# Recognition of a PTS EIIA Domain by a Helical Minibinder

An asparagine lies at the heart of this site on a PTS EIIA type-4 domain-containing protein from Lactobacillales, a polar side chain among phenylalanines, leucines and glycines. Its partner here is a minibinder of 66 residues.

Target sequence: MAQVILTAHGHLAAEMKASAEMLFGDLPDFHTIDFLAEDGLDSLSEKIYQKMKTLNCPLIIFADLFGGTPFNASCSVVLKHPELEAEIISGMSLPLVLELAAMLKNRPIGEAASALLDLASDSVRLFDKHLKPLETEEEDFS

Starting binder: SEQVRRIRRLVEEDFGNPTLADMVELIFPGDSERLQAQIEALESGDKEKFLDIFLEKQKEYTERNP

Computed backbone of the complex, before any changes:
């Protein structure tokens, strides 16, 4: 089965896995790589590359921020090593990590990545504090 | 700009990769010289030169924008 690398600024990846495990249960196939203040593109790329080689399986790499170092490092590794089977996703959030954990039980990485992309628009919801009547008597004239 | 529109079209047509095109648009603004070199690499079919320029520029951008 596919495995996951969560990679993000600071300690976000590690804390994201911990939060996801509170809700989902153990996630032994989820690995974390933190981008720390002493890291740069090259050092993070090396960490990602070595983890990918060690796992030696289809991977989803889930980064926190499009265009940030975790995302760019992941892309550079995959572009330099096209033989590695990986999908790279940005915009890490707890709801999407939970969806990924559920999907990977029975889906290949390409299908899971595409489904996550489709789910992203619903992962952030705006609450409307202005209550409207459920039955519309006056709204028809507007 | 015309360079940005041209490179987006080339990357999408040559690689079928709109995310790569977005990354080029993110990292190259203000570097018309290297963006032109990218366009020329793709127009000549030199994908390895495209990747070399892309990875060099991405590193520069990322070091300024971690």
């Amino acid at each position: 089965m596919a495995q996951v690398i969560l990679t993000a600024h600071g300690h976000l990846a590690a804390e994201m896995k911990a939060s996801a495990e509170m809700l989902f249960g153990d996630l032994p196939d989820f690995h974390t790589i933190d981008f720390l203040a002493e890291d740069g593109l090259d050092s993070l790329s090396e960490k990602i590359y070595q983890k990918m080689k060690t796992l030696n399986c289809p991977l989803i790499i889930f980064a926190d921020l499009f265009g940030g170092t975790p995302f760019n490092a992941s892309c550079s590794v995959v572009l330099k090593h096209p033989e590695l089977e990986a999908e790279i996703i940005s915009g890490m959030s707890l709801p999407l990590v939970l969806e990924l954990a559920a999907m990977l039980k029975n889906r290949p990485i390409g299908e899971a990545a595409s489904a996550l992309l489709d789910l992203a628009s619903d992962s952030v919801r705006l609450f409307d504090k202005h209550l409207k009547p459920l039955e519309t008597e006056e709204e028809d004239f507007s | 700009s015309e360079q940005v529109r041209r490179i987006r079209r080339l990357v999408e047509e040559d690689f079928g990769n709109p995310t790569l095109a977005d990354m080029v648009e993110l990292i190259f603004p203000g570097d018309s010289e290297r963006l032109q070199a990218q366009i020329e690499a793709l127009e000549s079919g030199d994908k390895e030169k495209f990747l070399d320029i892309f990875l060099e520029k991405q590193k520069e951008y990322t070091e300024r924008n971690p």

All structures and outcomes described are computational predictions, and none comes from an assay. Each design is made from, and compared with, the best one so far, called the reference.

## The central asparagine and its flanks

Our model suggests that Q58L greatly enhances recognition of the target. Both glutamine and leucine at this position in binder helix 4 rest against the central asparagine, target N72, and binder L55 now also reaches target L79. The glutamine shows no hydrogen bond to the target, so leucine plausibly fills the space without the cost of burying an amide. This design becomes the reference.

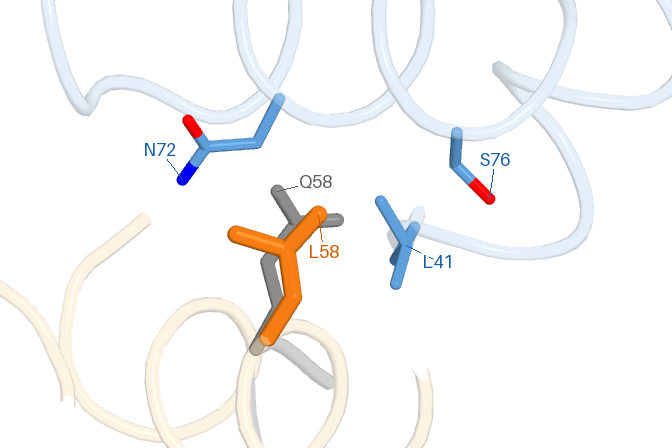
Q58L beside target L41, N72 and S76, with the old side chain in gray, the new in orange and the target residues in blue. These views use one predicted model apiece and draw its polar contacts as dashes; the text counts only contacts that most of the models share.

The replacement K59M is predicted to destabilize the complex severely. The lysine, in helix 4, lies against target L41 and forms a salt bridge with target D42, whereas the methionine variant cannot be placed reliably. Methionine offers similar reach without a charge, which points to the lost ion pair as the cause. K59 stays.

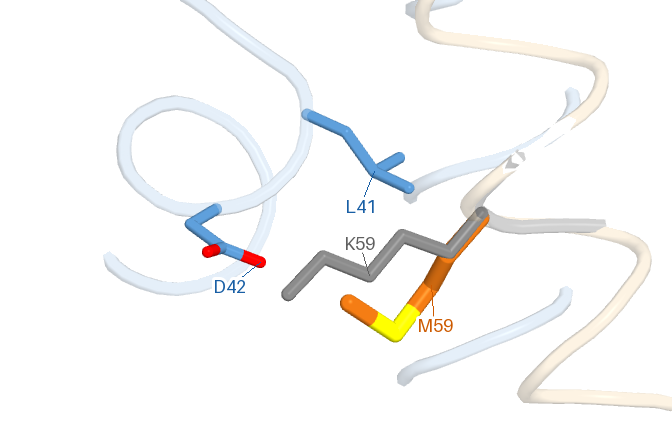
K59M with target L41 and D42.

The L55F variant is computed to reduce affinity. Either side chain, projecting from helix 4, meets target S76, L79 and K80, so the contacts alone do not explain the loss. A rigid ring may fit this helical surface less comfortably than leucine, which is retained.

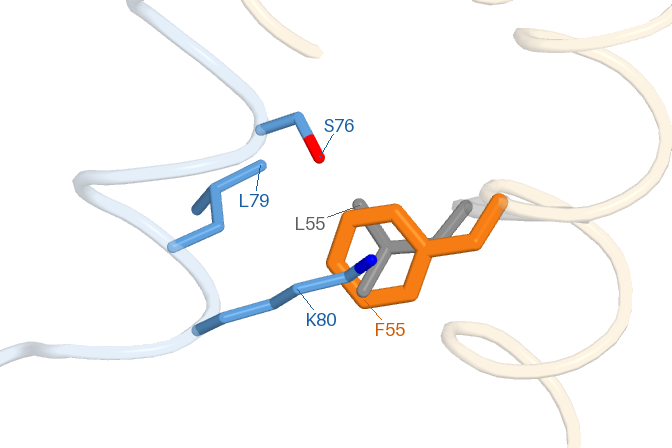
L55F with target S76, L79 and K80.

## The rim and the target's glycine loop

With R64K in place, predicted binding is about the same as for the reference. Neither residue makes lasting contact with the target from this spot late in helix 4, and both are positively charged, consistent with a neutral exchange. The reference keeps R64.

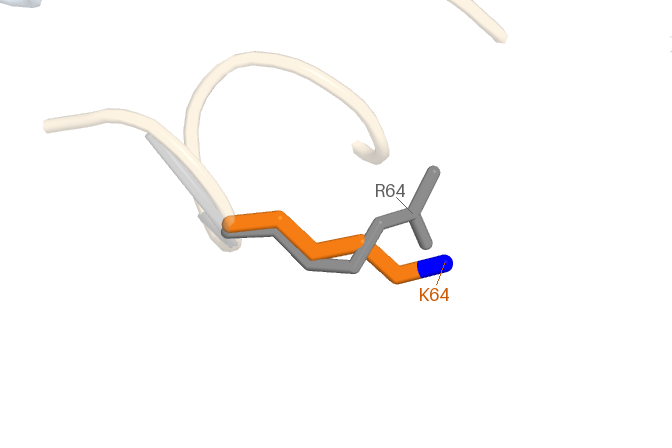
R64K, with no target residue near enough to be drawn.

Modelling suggests that Y61L strongly hinders recognition. The tyrosine, in helix 4, only grazes target G67 and N72. Leucine loses even that, although binder L26 now settles against target F66. Such light contacts hardly account for so large a loss, and the ring may instead help support the binder's own structure. Y61 stays.

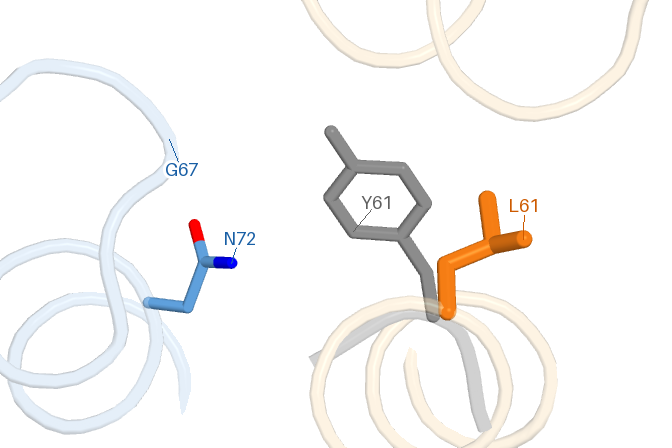
Y61L with target G67 and N72.

The computed outcome of L26Y is a less stable complex. Leucine in helix 2 brushes target F66 and G67, while tyrosine finds no persistent partner. The larger, more polar side chain may be hard to accommodate beside this loop, and it is not adopted.

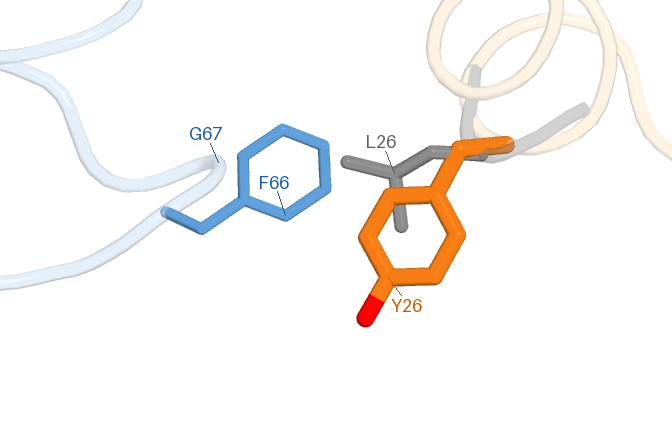
L26Y with target F66 and G67.

Together, T19V, L35I and E63D are predicted to enhance affinity. Position 19 in helix 2 skims target F66 and F71 before and after, and position 35 in helix 3 has no regular contact in either form. In helix 4, E63 sits near the like charge of target D42, whereas the shorter D63 hydrogen-bonds to the backbone of target L41. Binder K59 also gains packing against D42. Eased repulsion and a new bond could both help, but this design cannot apportion the credit. All three replacements enter the reference.

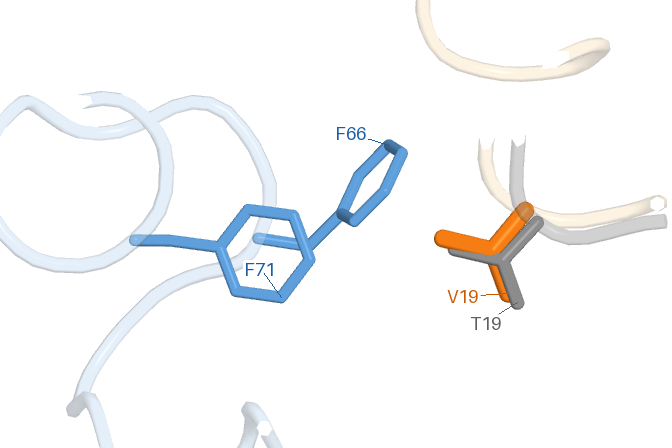
T19V with target F66 and F71.

## The hydrophobic patches and the binder's C-terminus

With M23Q, F54L and P66M in place, binding is expected to be far weaker than for the reference. Binder M23 normally nestles against target F66, F71 and C75, and binder F54 against target L79. The binder's terminal P66 rests on target F35 while its backbone hydrogen-bonds to target H9 and T69. The variant has no dependable docked arrangement, perhaps because three nonpolar contacts are disturbed at once, and it is set aside.

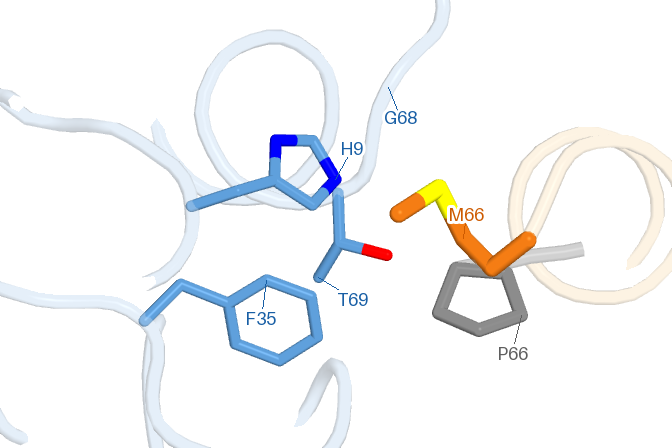
P66M with target H9, F35, G68 and T69.

Our model suggests that L51K, K59R and P66S jointly impair recognition by a wide margin. In helix 4, lysine at 51 keeps little of leucine's contact with target L79. Arginine at 59 preserves the salt bridge to target D42 but approaches the positive target K80. Serine at 66 loses the backbone hydrogen bonds and only skims target F35 and T69, possibly because the terminus needs proline's rigidity. Any of these may contribute, and none is kept.

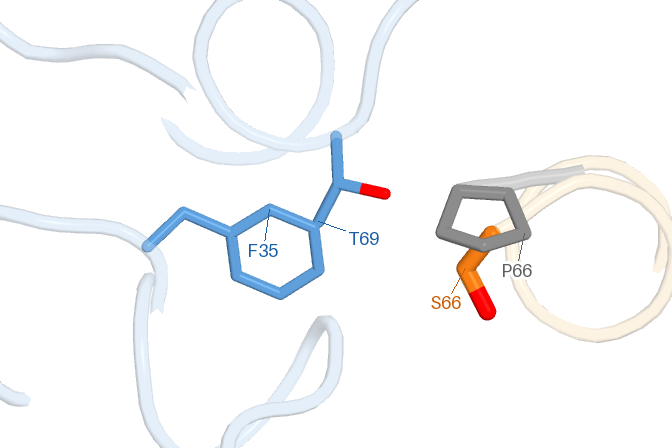
P66S with target F35 and T69.

## Helix 4 against target T69 and N72

The replacement L58V is predicted to destabilize the complex. Valine still touches target N72, as leucine does, but it is shorter and branches next to the backbone. It probably fills the space less well and is less suited to a helix, so being nonpolar seems insufficient here. L58 stays.

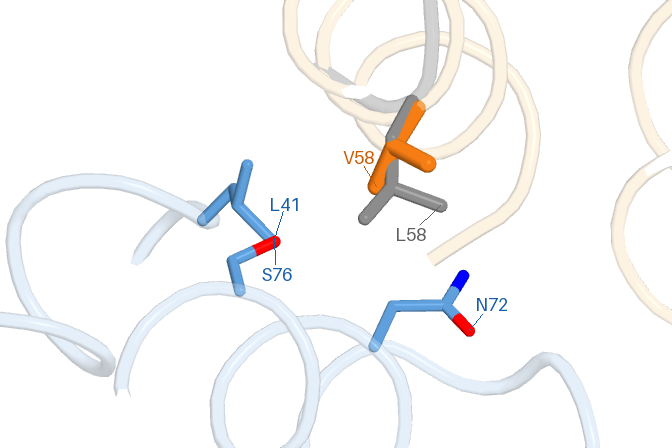
L58V with target L41, N72 and S76.

The T62S variant is an affinity-enhancing change in the model. Serine keeps threonine's contacts with target L41 and T69 and its hydrogen bond to target N72. It gives up packing against N72 and gains a backbone hydrogen bond to T69. Removing a methyl group may let the end of the helix seat more closely. S62 joins the reference.

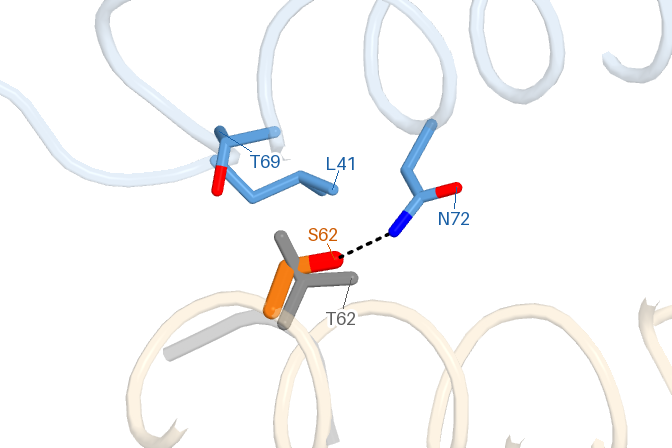
T62S with target L41, T69 and N72.

With F54L, L58M and D63E in place, computed binding is weaker than for the reference. Methionine at 58 extends beyond target N72 to C75 and S76, but leucine at 54 scarcely reaches target L79. Glutamate at 63 loses the bond to the backbone of target L41, and binder S62 loses its backbone bond to target T69. The added packing apparently fails to offset these losses, and the reference stands.

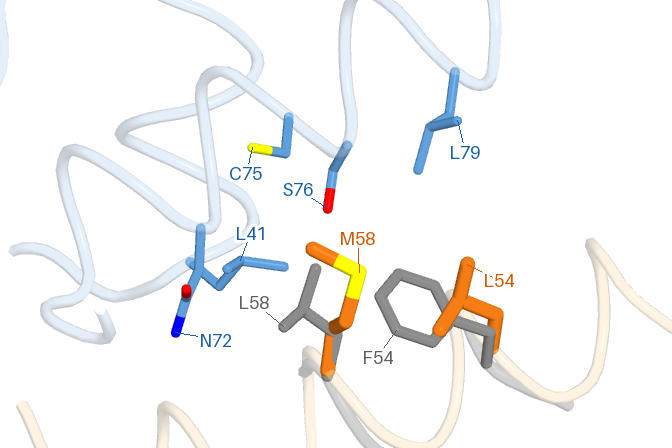
L58M and F54L with target L41, N72, C75, S76 and L79.

## Helix 2 and the target's phenylalanine pair

Modelling suggests that D22M, M23Y and D63L together greatly hinder recognition. Methionine at 22 engages target F66 more fully than aspartate, and binder L20 gains contact with target L79. Tyrosine at 23 keeps target F71 but trades F66 and C75 for contact and a hydrogen bond with N72. The bonds from binder position 63 to target L41 and from the S62 backbone to target T69 again disappear. The harm could arise in either helix, and all three replacements are dropped.

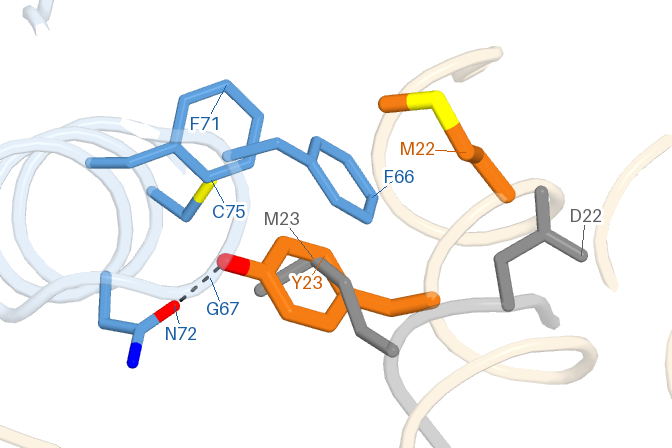
M23Y and D22M with target F66, G67, F71, N72 and C75.

The predicted outcome of the reversion V19T is a less stable complex. Both residues lightly touch target F66 and F71 and are similar in shape, but threonine has a hydroxyl in place of a methyl group, which presumably suits aromatic neighbours less well. Because it is made alone, this replacement indicates that V19 contributes in its own right. Valine is retained.

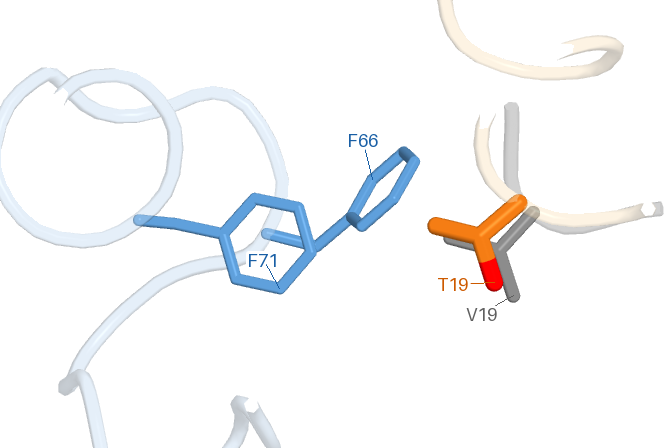
V19T with target F66 and F71.

## Nonpolar contacts across the interface

The variant carrying L55W, L58F and P66L is computed to reduce affinity sharply. In the reference, these positions meet the target at S76, L79 and K80, at N72, and at H9, F35 and T69, respectively. The variant's placement is too uncertain for new contacts to be read. Crowding by two large rings and a looser terminus are both plausible causes. The reference is unchanged.

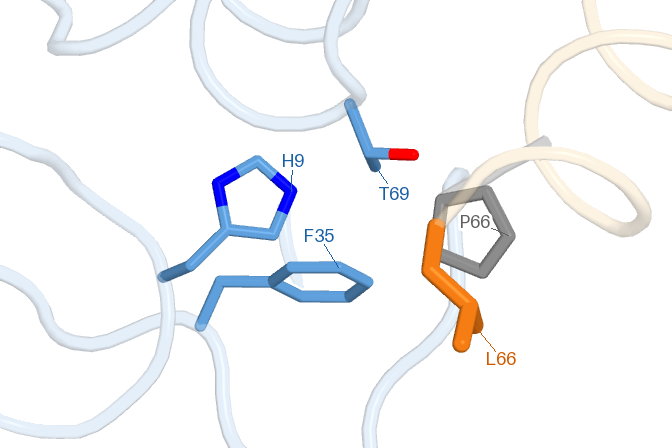
P66L with target H9, F35 and T69.

With M23A, L26R and L58I in place, predicted binding is far weaker than for the reference. No trustworthy bound structure emerges, so any explanation rests on chemistry. Alanine removes most of the side chain that covers target F66, F71 and C75, arginine brings charge near target F66, and isoleucine shifts the branching beside target N72. These effects cannot be separated, and the design is not carried forward.

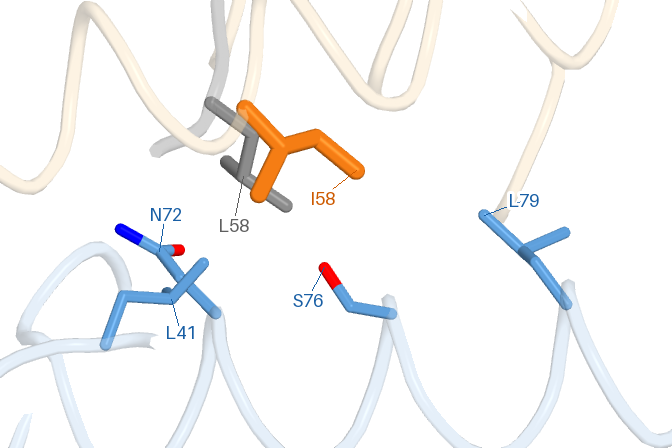
L58I with target L41, N72, S76 and L79.

## The interface as a whole

The best design overall carries T19V, L35I, Q58L, T62S and E63D. It is predicted to bind far better than the starting binder, and its interface is modelled with confidence.

Final binder: SEQVRRIRRLVEEDFGNPVLADMVELIFPGDSERIQAQIEALESGDKEKFLDIFLEKLKEYSDRNP

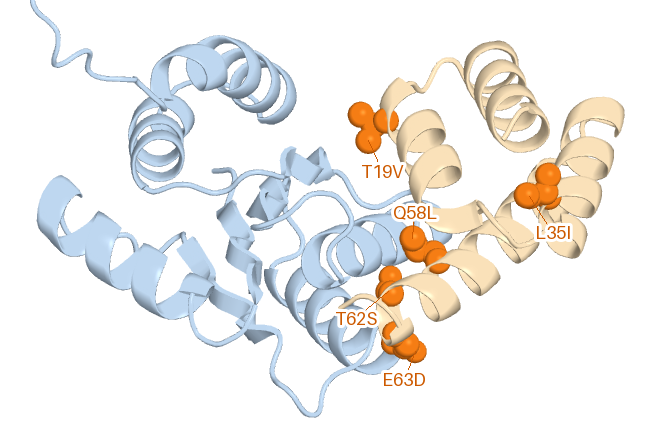
The final complex, with the target in pale blue, the binder in pale orange and the side chains that differ from the start as orange spheres.

The predictions favor a binder that lays a nonpolar face of helix 4 along the target: L58 against target N72, and L51, F54 and L55 around target L79. Fit appears to matter, since leucine outperforms glutamine and valine at 58 and phenylalanine at 55. On helix 2, they favor valine at 19 beside target F66 and F71, with M23 covering the same patch.

Toward the binder's C-terminus, the favored contacts turn polar: a positive K59 for target D42, a small hydroxyl-bearing S62 for target T69 and N72, and a short acidic D63 for the backbone of target L41. Binder P66 finishes the interface against target H9, F35 and T69. The preferences at 23, 51, 54, 63 and 66 are less certain, because these positions change only in combination with others.

The predictions argue against removing the charge at 59, replacing the ring at 61 with leucine, putting tyrosine at 26, or altering the size or polarity of several packed side chains at once.